# Mutational analysis of a minibinder against a helicase and RNase D protein

The target is a protein containing helicase and RNase D from Candidatus Magnetomorum sp. HK-1, or possibly one domain of it.

Target sequence: MSIQYKFFWISPDNSHHMETELNQFLNSIQVISVDRKFVTNGSKSQFCIIIEYMSKQSPEKQSNTAKRIDYREVLSPEDFSLYATIRDWRKETAKKNGLQLYSILNNEQMANIAQNKITTKEGLQTVDGFGKTRMENYGDDIIKIVKKAIGSKKEQLRLTG

Starting minibinder sequence: NDGFYTEEEEADEENERRFLRVMKRISRAIIETIIEEFGATPEEQRRLYAILDGFGGDANDALSKLFAEMERIKERLRRQ

Here is the predicted structure of the unmutated complex.
Amino acid sequence: MSIQYKFFWISPDNSHHMETELNQFLNSIQVISVDRKFVTNGSKSQFCIIIEYMSKQSPEKQSNTAKRIDYREVLSPEDFSLYATIRDWRKETAKKNGLQLYSILNNEQMANIAQNKITTKEGLQTVDGFGKTRMENYGDDIIKIVKKAIGSKKEQLRLTG
Amino acid sequence: NDGFYTEEEEADEENERRFLRVMKRISRAIIETIIEEFGATPEEQRRLYAILDGFGGDANDALSKLFAEMERIKERLRRQ
């Protein structure tokens, strides 16, 4: 097992892309240490992040004691139906783009969106951990999904009512 | 339906926790550097660490907030 180093340059100009790059890198490695070098050139400031790492060879148990939330048990049937629709979209989007599920939406975010029937970008901004990059990449799609689900529910109620 | 929650999602939750731990370490290193390089005031230090404490999983947003605070500190120093 050999120790390796990876360098990431982070600056105000490129910070909105760093989550994807770091997610892809961290997937199969174990981080030993994180260091930085600060570089200035005139008025511009940059950080070189230096990650000391090794490849993972076996599973580690450090986080296995965390409880999972079964959102089928905590959400109403209506909210869970919308949650499941968003979850299916997340799975397809992750597969299409080669991304991890949480880099699109984690389960808590999906539950929040479903419970609050979020249909506006202003509403999405209130979701913890849903920042500018996720808004740019997925905001319109999420809003479309929620609006469609609400519209379908209204149509069903009209036909039965 | 008991099959709705999958092994893929369980692994993904663990990967998210790992990612957040590393991102907090990176963010802390950046904060420490900003404080040292620019002599951040106690109030500025509190704002920087509040960004770390409020980190909810959007690394791009957290970095953007840290850099915005860094630029405000640099502007204060230029005006002194």

All structures and effects on binding described here are computed, not measured, and may be mistaken.

## I30→M and T33→D

The mutant combining I30→M and T33→D, both in the binder's first helix, ranks better than the starting design. Methionine lies against target F47, as isoleucine does. At position 33, the threonine's hydrogen bond to target R36 gives way to a salt bridge, while contact with target F38 and F47 persists. Pairing a carboxylate with arginine is a plausible source of the gain, but the two mutations cannot be separated here. Both are carried forward, and this mutant becomes the incumbent, the best design so far.

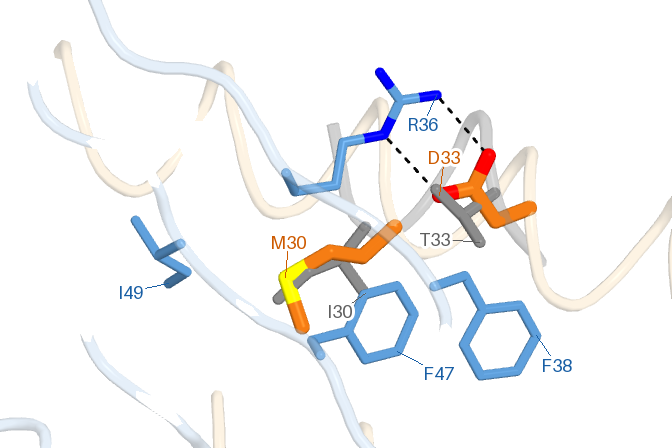
T33→D and I30→M beside target R36, F38, F47 and I49, with old side chains in gray, new ones in orange and target residues in blue. Throughout, dashed lines are the polar contacts of just the one model drawn; the text goes by what most predictions agree on, which may be fewer bonds.

## A29→L

With A29→L, the design is expected to be a stronger binder than the incumbent. Both residues touch target R36 from the first helix, but leucine presumably covers more of the arginine's aliphatic stem. Nearby, binder R25 comes to rest against target V34, while binder V22 loses that contact. The leucine is retained.

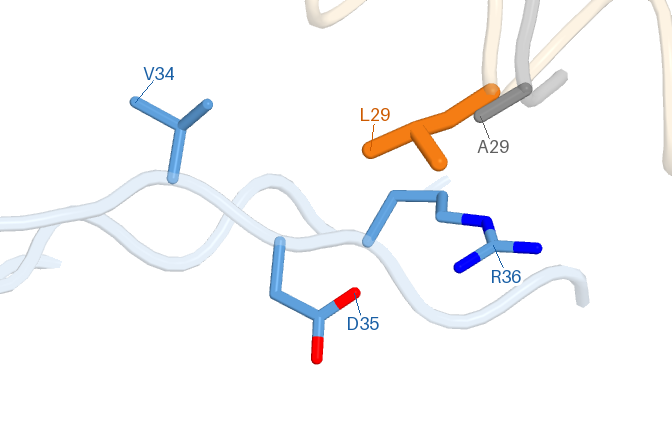
A29→L with target V34, D35 and R36.

## F4→L, E9→I, D33→T and E37→N

Introducing F4→L, E9→I, D33→T and E37→N together gives a mutant that ranks far worse. It has no reliably predicted placement on the target, so only the incumbent's contacts can be read. There, binder F4, in the N-terminal loop, nestles among target R72, F80, Y83 and R87. In the first helix, binder E9 forms salt bridges with target R87 and R90, D33 pairs with target R36, and E37 lies along target F38 and T40.

Replacing these acidic residues with neutral ones may be costly against an arginine-rich surface, although no single mutation can be blamed. None is kept.

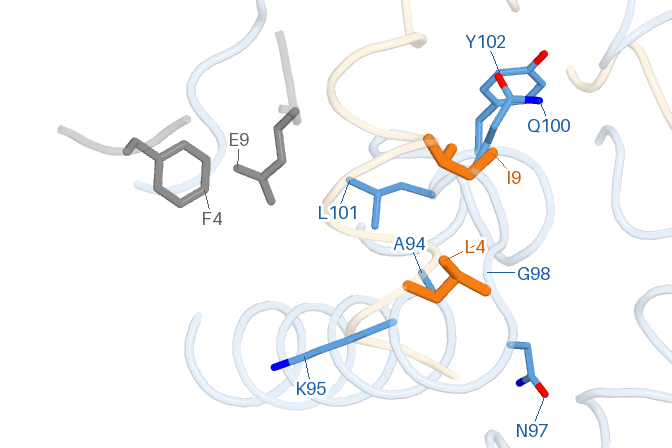
F4→L and E9→I, with the mutant superposed on the earlier design's pose, near target A94, K95, N97, G98, Q100, L101 and Y102.

## N60→D

N60→D, in the third helix, leaves the ranking essentially unchanged. The asparagine only grazes target E19 and R134, whereas the aspartate contacts target H16 and E19 and hydrogen-bonds to the backbone of target M18 and E19. Backbone amides are good partners for a carboxylate, but repulsion from the side chain of target E19 may cancel the benefit. The incumbent stands.

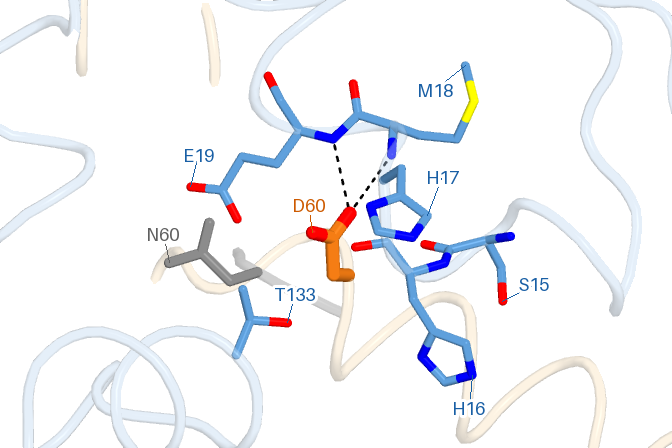
N60→D, with the old binder superposed on the new pose, beside target S15, H16, H17, M18, E19 and T133.

## D33→Y and G57→K

The pair D33→Y and G57→K is expected to make a far weaker binder, and its position on the target cannot be modelled with confidence. Tyrosine removes the charge that pairs with target R36 and adds a large ring near target F38 and F47. In the incumbent, binder G57 sits in a loop and shares a main-chain hydrogen bond with target G129, possibly in a conformation that lysine adopts less readily. Either mutation could be responsible, and both are discarded.

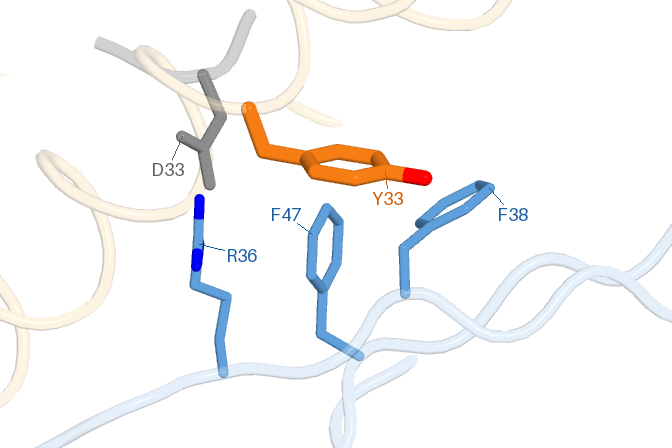
D33→Y with target R36, F38 and F47.

## F4→Y, R18→N, S27→L and N60→D

A mutant carrying F4→Y, R18→N, S27→L and N60→D ranks far better. In the first helix, R18→N removes a positive charge close to target K56, leaving an asparagine that just brushes target L26. Binder D60 again hydrogen-bonds to the backbone of target M18 and E19, and now lies against target H16, H17 and T133. Binder Y4 makes no lasting contact, giving up the phenylalanine's site, and position 27 has no consistent partner as either serine or leucine.

Relief of charge repulsion may contribute, and leucine may stabilize the helix, but the contacts do not fully explain so large a gain. Since N60→D alone is neutral, the improvement appears to need at least one of its companions. All four mutations enter the incumbent.

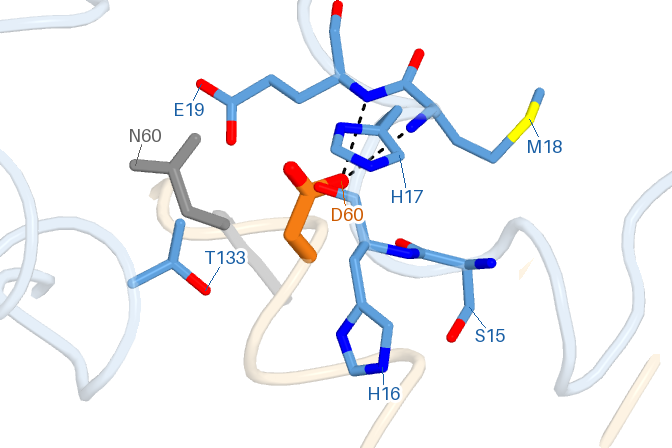
N60→D, with the old binder overlaid on the new pose, among target S15, H16, H17, M18, E19 and T133.

## Y5→F and F19→Y

Exchanging aromatic residues through Y5→F and F19→Y yields a design that ranks worse. Binder F5 reaches target R68 and D70, where the tyrosine has no stable contact. In the first helix, binder Y19 keeps the phenylalanine's contacts with target E19, N23 and Y102 and adds target L22 and L26. These additions do not account for the decline, though burying a hydroxyl without a hydrogen-bonding partner could carry a cost. Neither mutation is adopted.

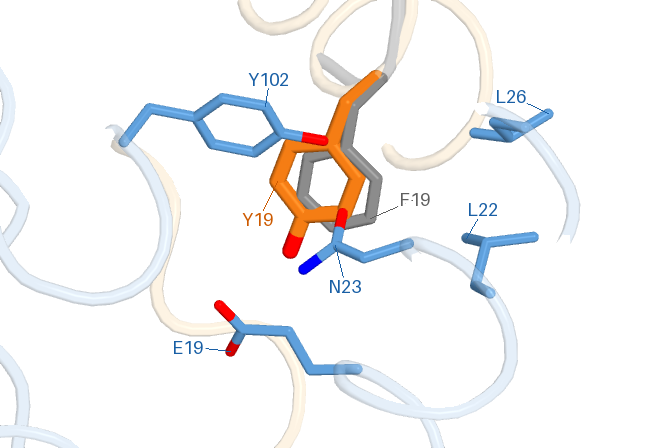
F19→Y with target E19, L22, N23, L26 and Y102.

## D58→P

The D58→P mutant is expected to be a weaker binder. In the loop before the third helix, the aspartate hydrogen-bonds to the backbone of target G131, K132, T133 and R134. Proline has no side-chain acceptor to do this, and instead lies by target N23, Y102 and S103 in a shifted pose. The backbone interactions thus seem worth more than escaping the like charge of target E19. The incumbent keeps D58.

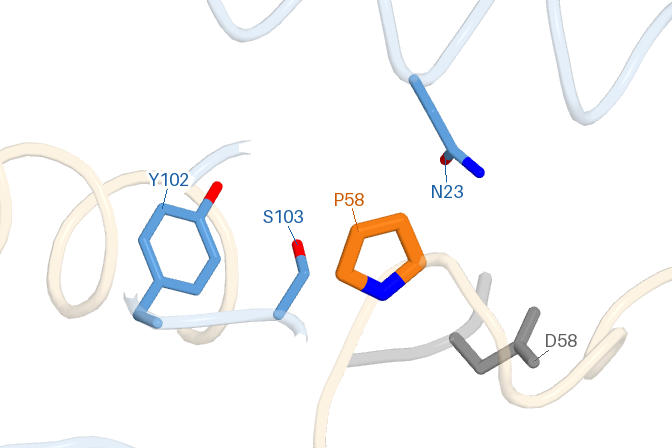
D58→P, with the old binder superposed on the new pose, beside target N23, Y102 and S103.

## D61→H

D61→H, early in the third helix, ranks worse than the incumbent. Histidine preserves the contacts with target G131 and K132, along with the hydrogen bond from the binder's main chain to target T133. It loses the aspartate's hydrogen bond to the backbone of target K132. A compact, negatively charged acceptor probably suits this segment better than an imidazole ring, and D61 stays.

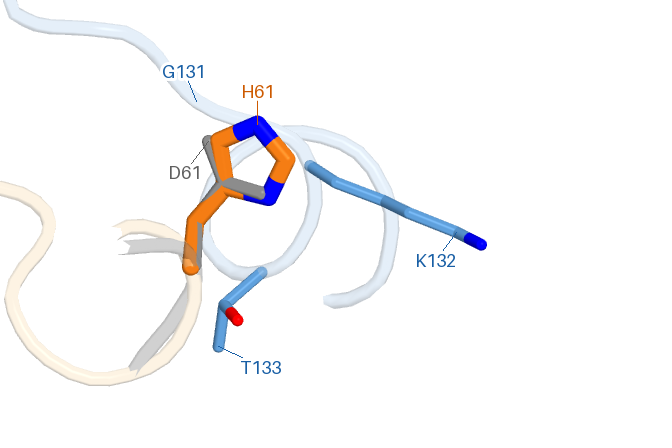
D61→H with target G131, K132 and T133.

## R25→F

After R25→F, the design ranks about level with the incumbent. Both side chains lean on target V34 from the first helix, which suggests that the arginine's aliphatic portion already supplies what nonpolar contact is useful. The arginine remains.

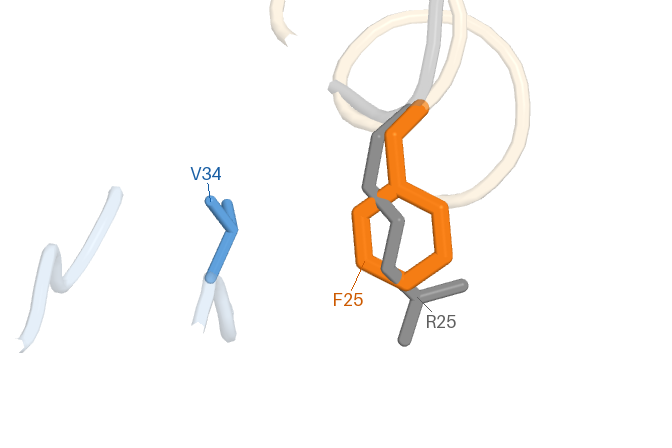
R25→F beside target V34.

## G3→S and M30→I

Together, G3→S and M30→I are expected to give a weaker binder. Position 3, in the N-terminal loop, has no persistent target contact in either form. The restored isoleucine still touches target F47, but binder I34 loses contact with that ring, and binder M70 with target F38. Flexible methionine may fit this aromatic patch better than β-branched isoleucine, in keeping with the first mutant, although neither comparison isolates position 30. The incumbent is unchanged.

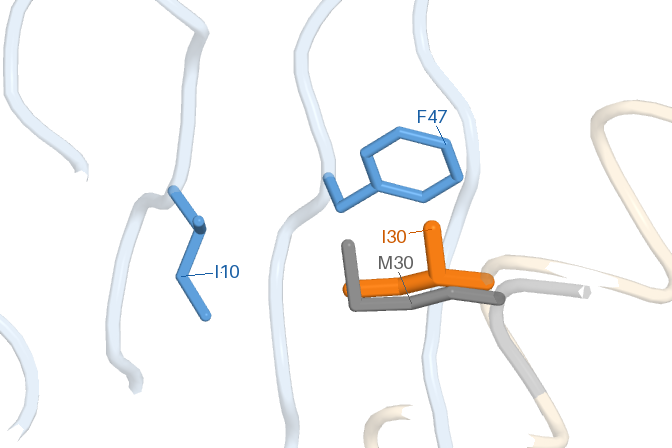
M30→I with target I10 and F47.

## M23→E

On its own, M23→E makes the design rank far worse. The methionine, in the first helix, has only a glancing contact with target L22, and the glutamate is similarly marginal against target E19, L22 and N23. Binder F19 loses contact with target E19, and binder D58 loses its hydrogen bond to the backbone of target K132.

A carboxylate may be poorly tolerated between a leucine and another acid, or the methionine may support the binder's own core. Evidently, a residue with little target contact can still matter greatly, and M23 is retained.

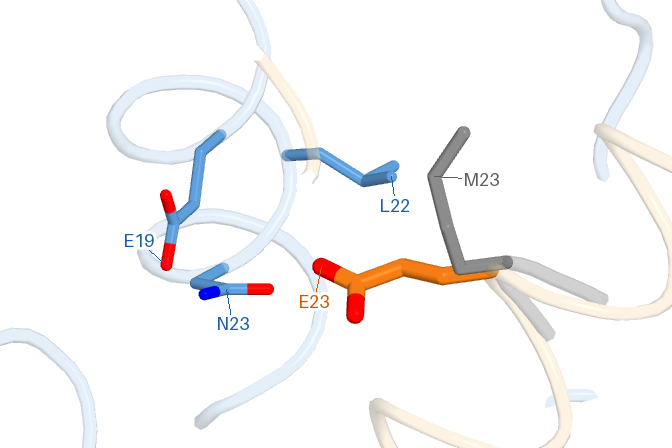
M23→E with target E19, L22 and N23.

## E16→S, L29→F, E37→M and K74→M

The combination of E16→S, L29→F, E37→M and K74→M ranks worse. Binder S16 still touches target Y102 but lacks the glutamate's hydrogen bond to target N106. In the third helix, binder M74 cannot reproduce the lysine's hydrogen bonds to target S45 and the backbone of target S43. Binder F29 keeps the leucine's neighbors, target V34, D35 and R36, and binder M37 stays against target F38 and T40. The lost hydrogen bonds are a likely explanation, though their individual effects are unknown. The set is rejected.

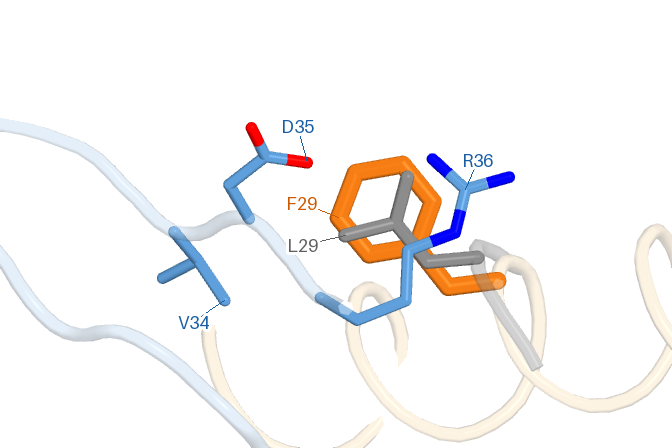
L29→F with target V34, D35 and R36.

## E10→D, V22→T, F38→M and S64→N

A weaker binder is also expected from E10→D, V22→T, F38→M and S64→N. Binder D10 gains a salt bridge with target R68, and binder N64 a hydrogen bond with target S15. Against this, binder T22 touches target L26 but loses the valine's contact with target V31, and binder M38 replaces an aromatic ring against target F38. Poorer nonpolar packing may outweigh the new polar interactions, but the mutations are not resolved individually. None is carried forward.

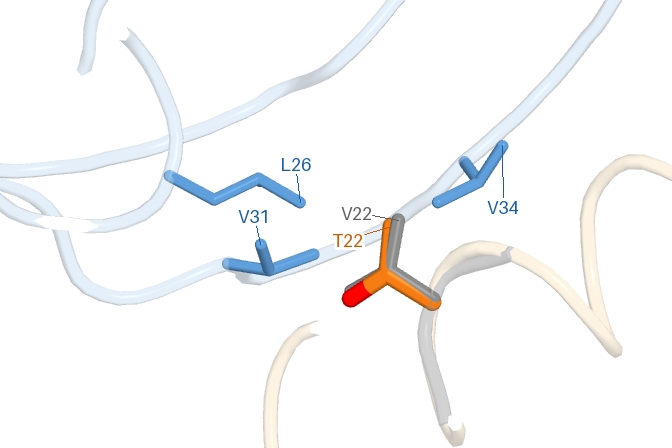
V22→T with target L26, V31 and V34.

## L29→D

L29→D makes no clear difference to the ranking. Aspartate gives up the leucine's contacts with target V34 and D35 but forms a salt bridge with target R36, and binder R25 gains a hydrogen bond to the backbone of target V34. Charge pairing and nonpolar coverage appear to be comparable ways of engaging this arginine. The incumbent keeps leucine.

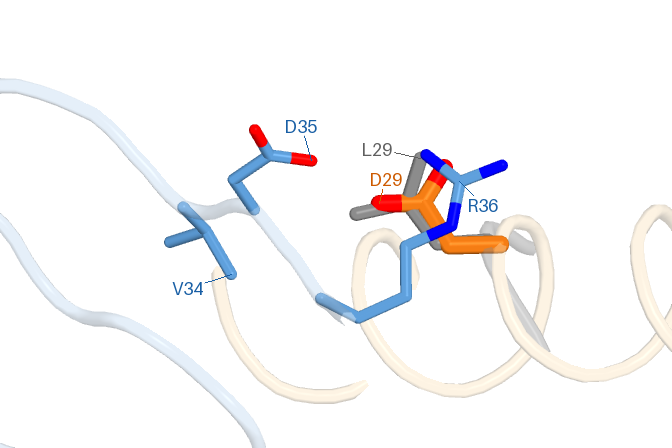
L29→D with target V34, D35 and R36.

## The final design

The best design overall carries F4→Y, R18→N, S27→L, A29→L, I30→M, T33→D and N60→D. It ranks far better than the starting design, and its interface is predicted with confidence.

Final sequence: NDGYYTEEEEADEENERNFLRVMKRILRLMIEDIIEEFGATPEEQRRLYAILDGFGGDADDALSKLFAEMERIKERLRRQ

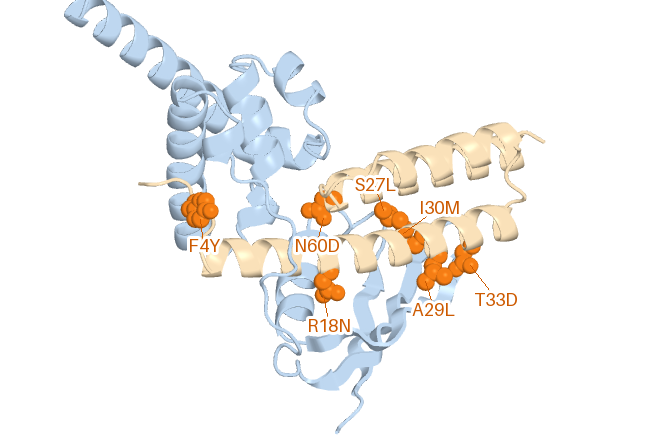
The whole final complex, with the target in pale blue, the binder in pale orange and side chains that differ from the start as orange spheres.

## What the predictions favor

The clearest preferences are for aspartates at binder positions 58 and 61, which hydrogen-bond to the backbone of the target's G131–R134 segment, and for methionine over glutamate at position 23. At binder position 29, leucine is preferred to alanine beside target R36, and aspartate serves about as well. Binder position 25 accepts arginine or phenylalanine, and D60 is neutral when introduced alone.

Evidence from combined mutations is less certain. It favors acidic residues at binder positions 9 and 33, facing target R87 and R90, and target R36, respectively. It also supports nonpolar side chains at binder F19, V22, M30 and F38, hydrogen-bonding ones at E16 and K74, and a neutral residue at position 18 near target K56. Binder D12, L63 and F67 also carry the modelled interface but remain untested.

The predictions argue against proline at binder position 58, histidine at 61 and glutamate at 23 and, more tentatively, against removing the acids that face the target's arginines or replacing binder G57.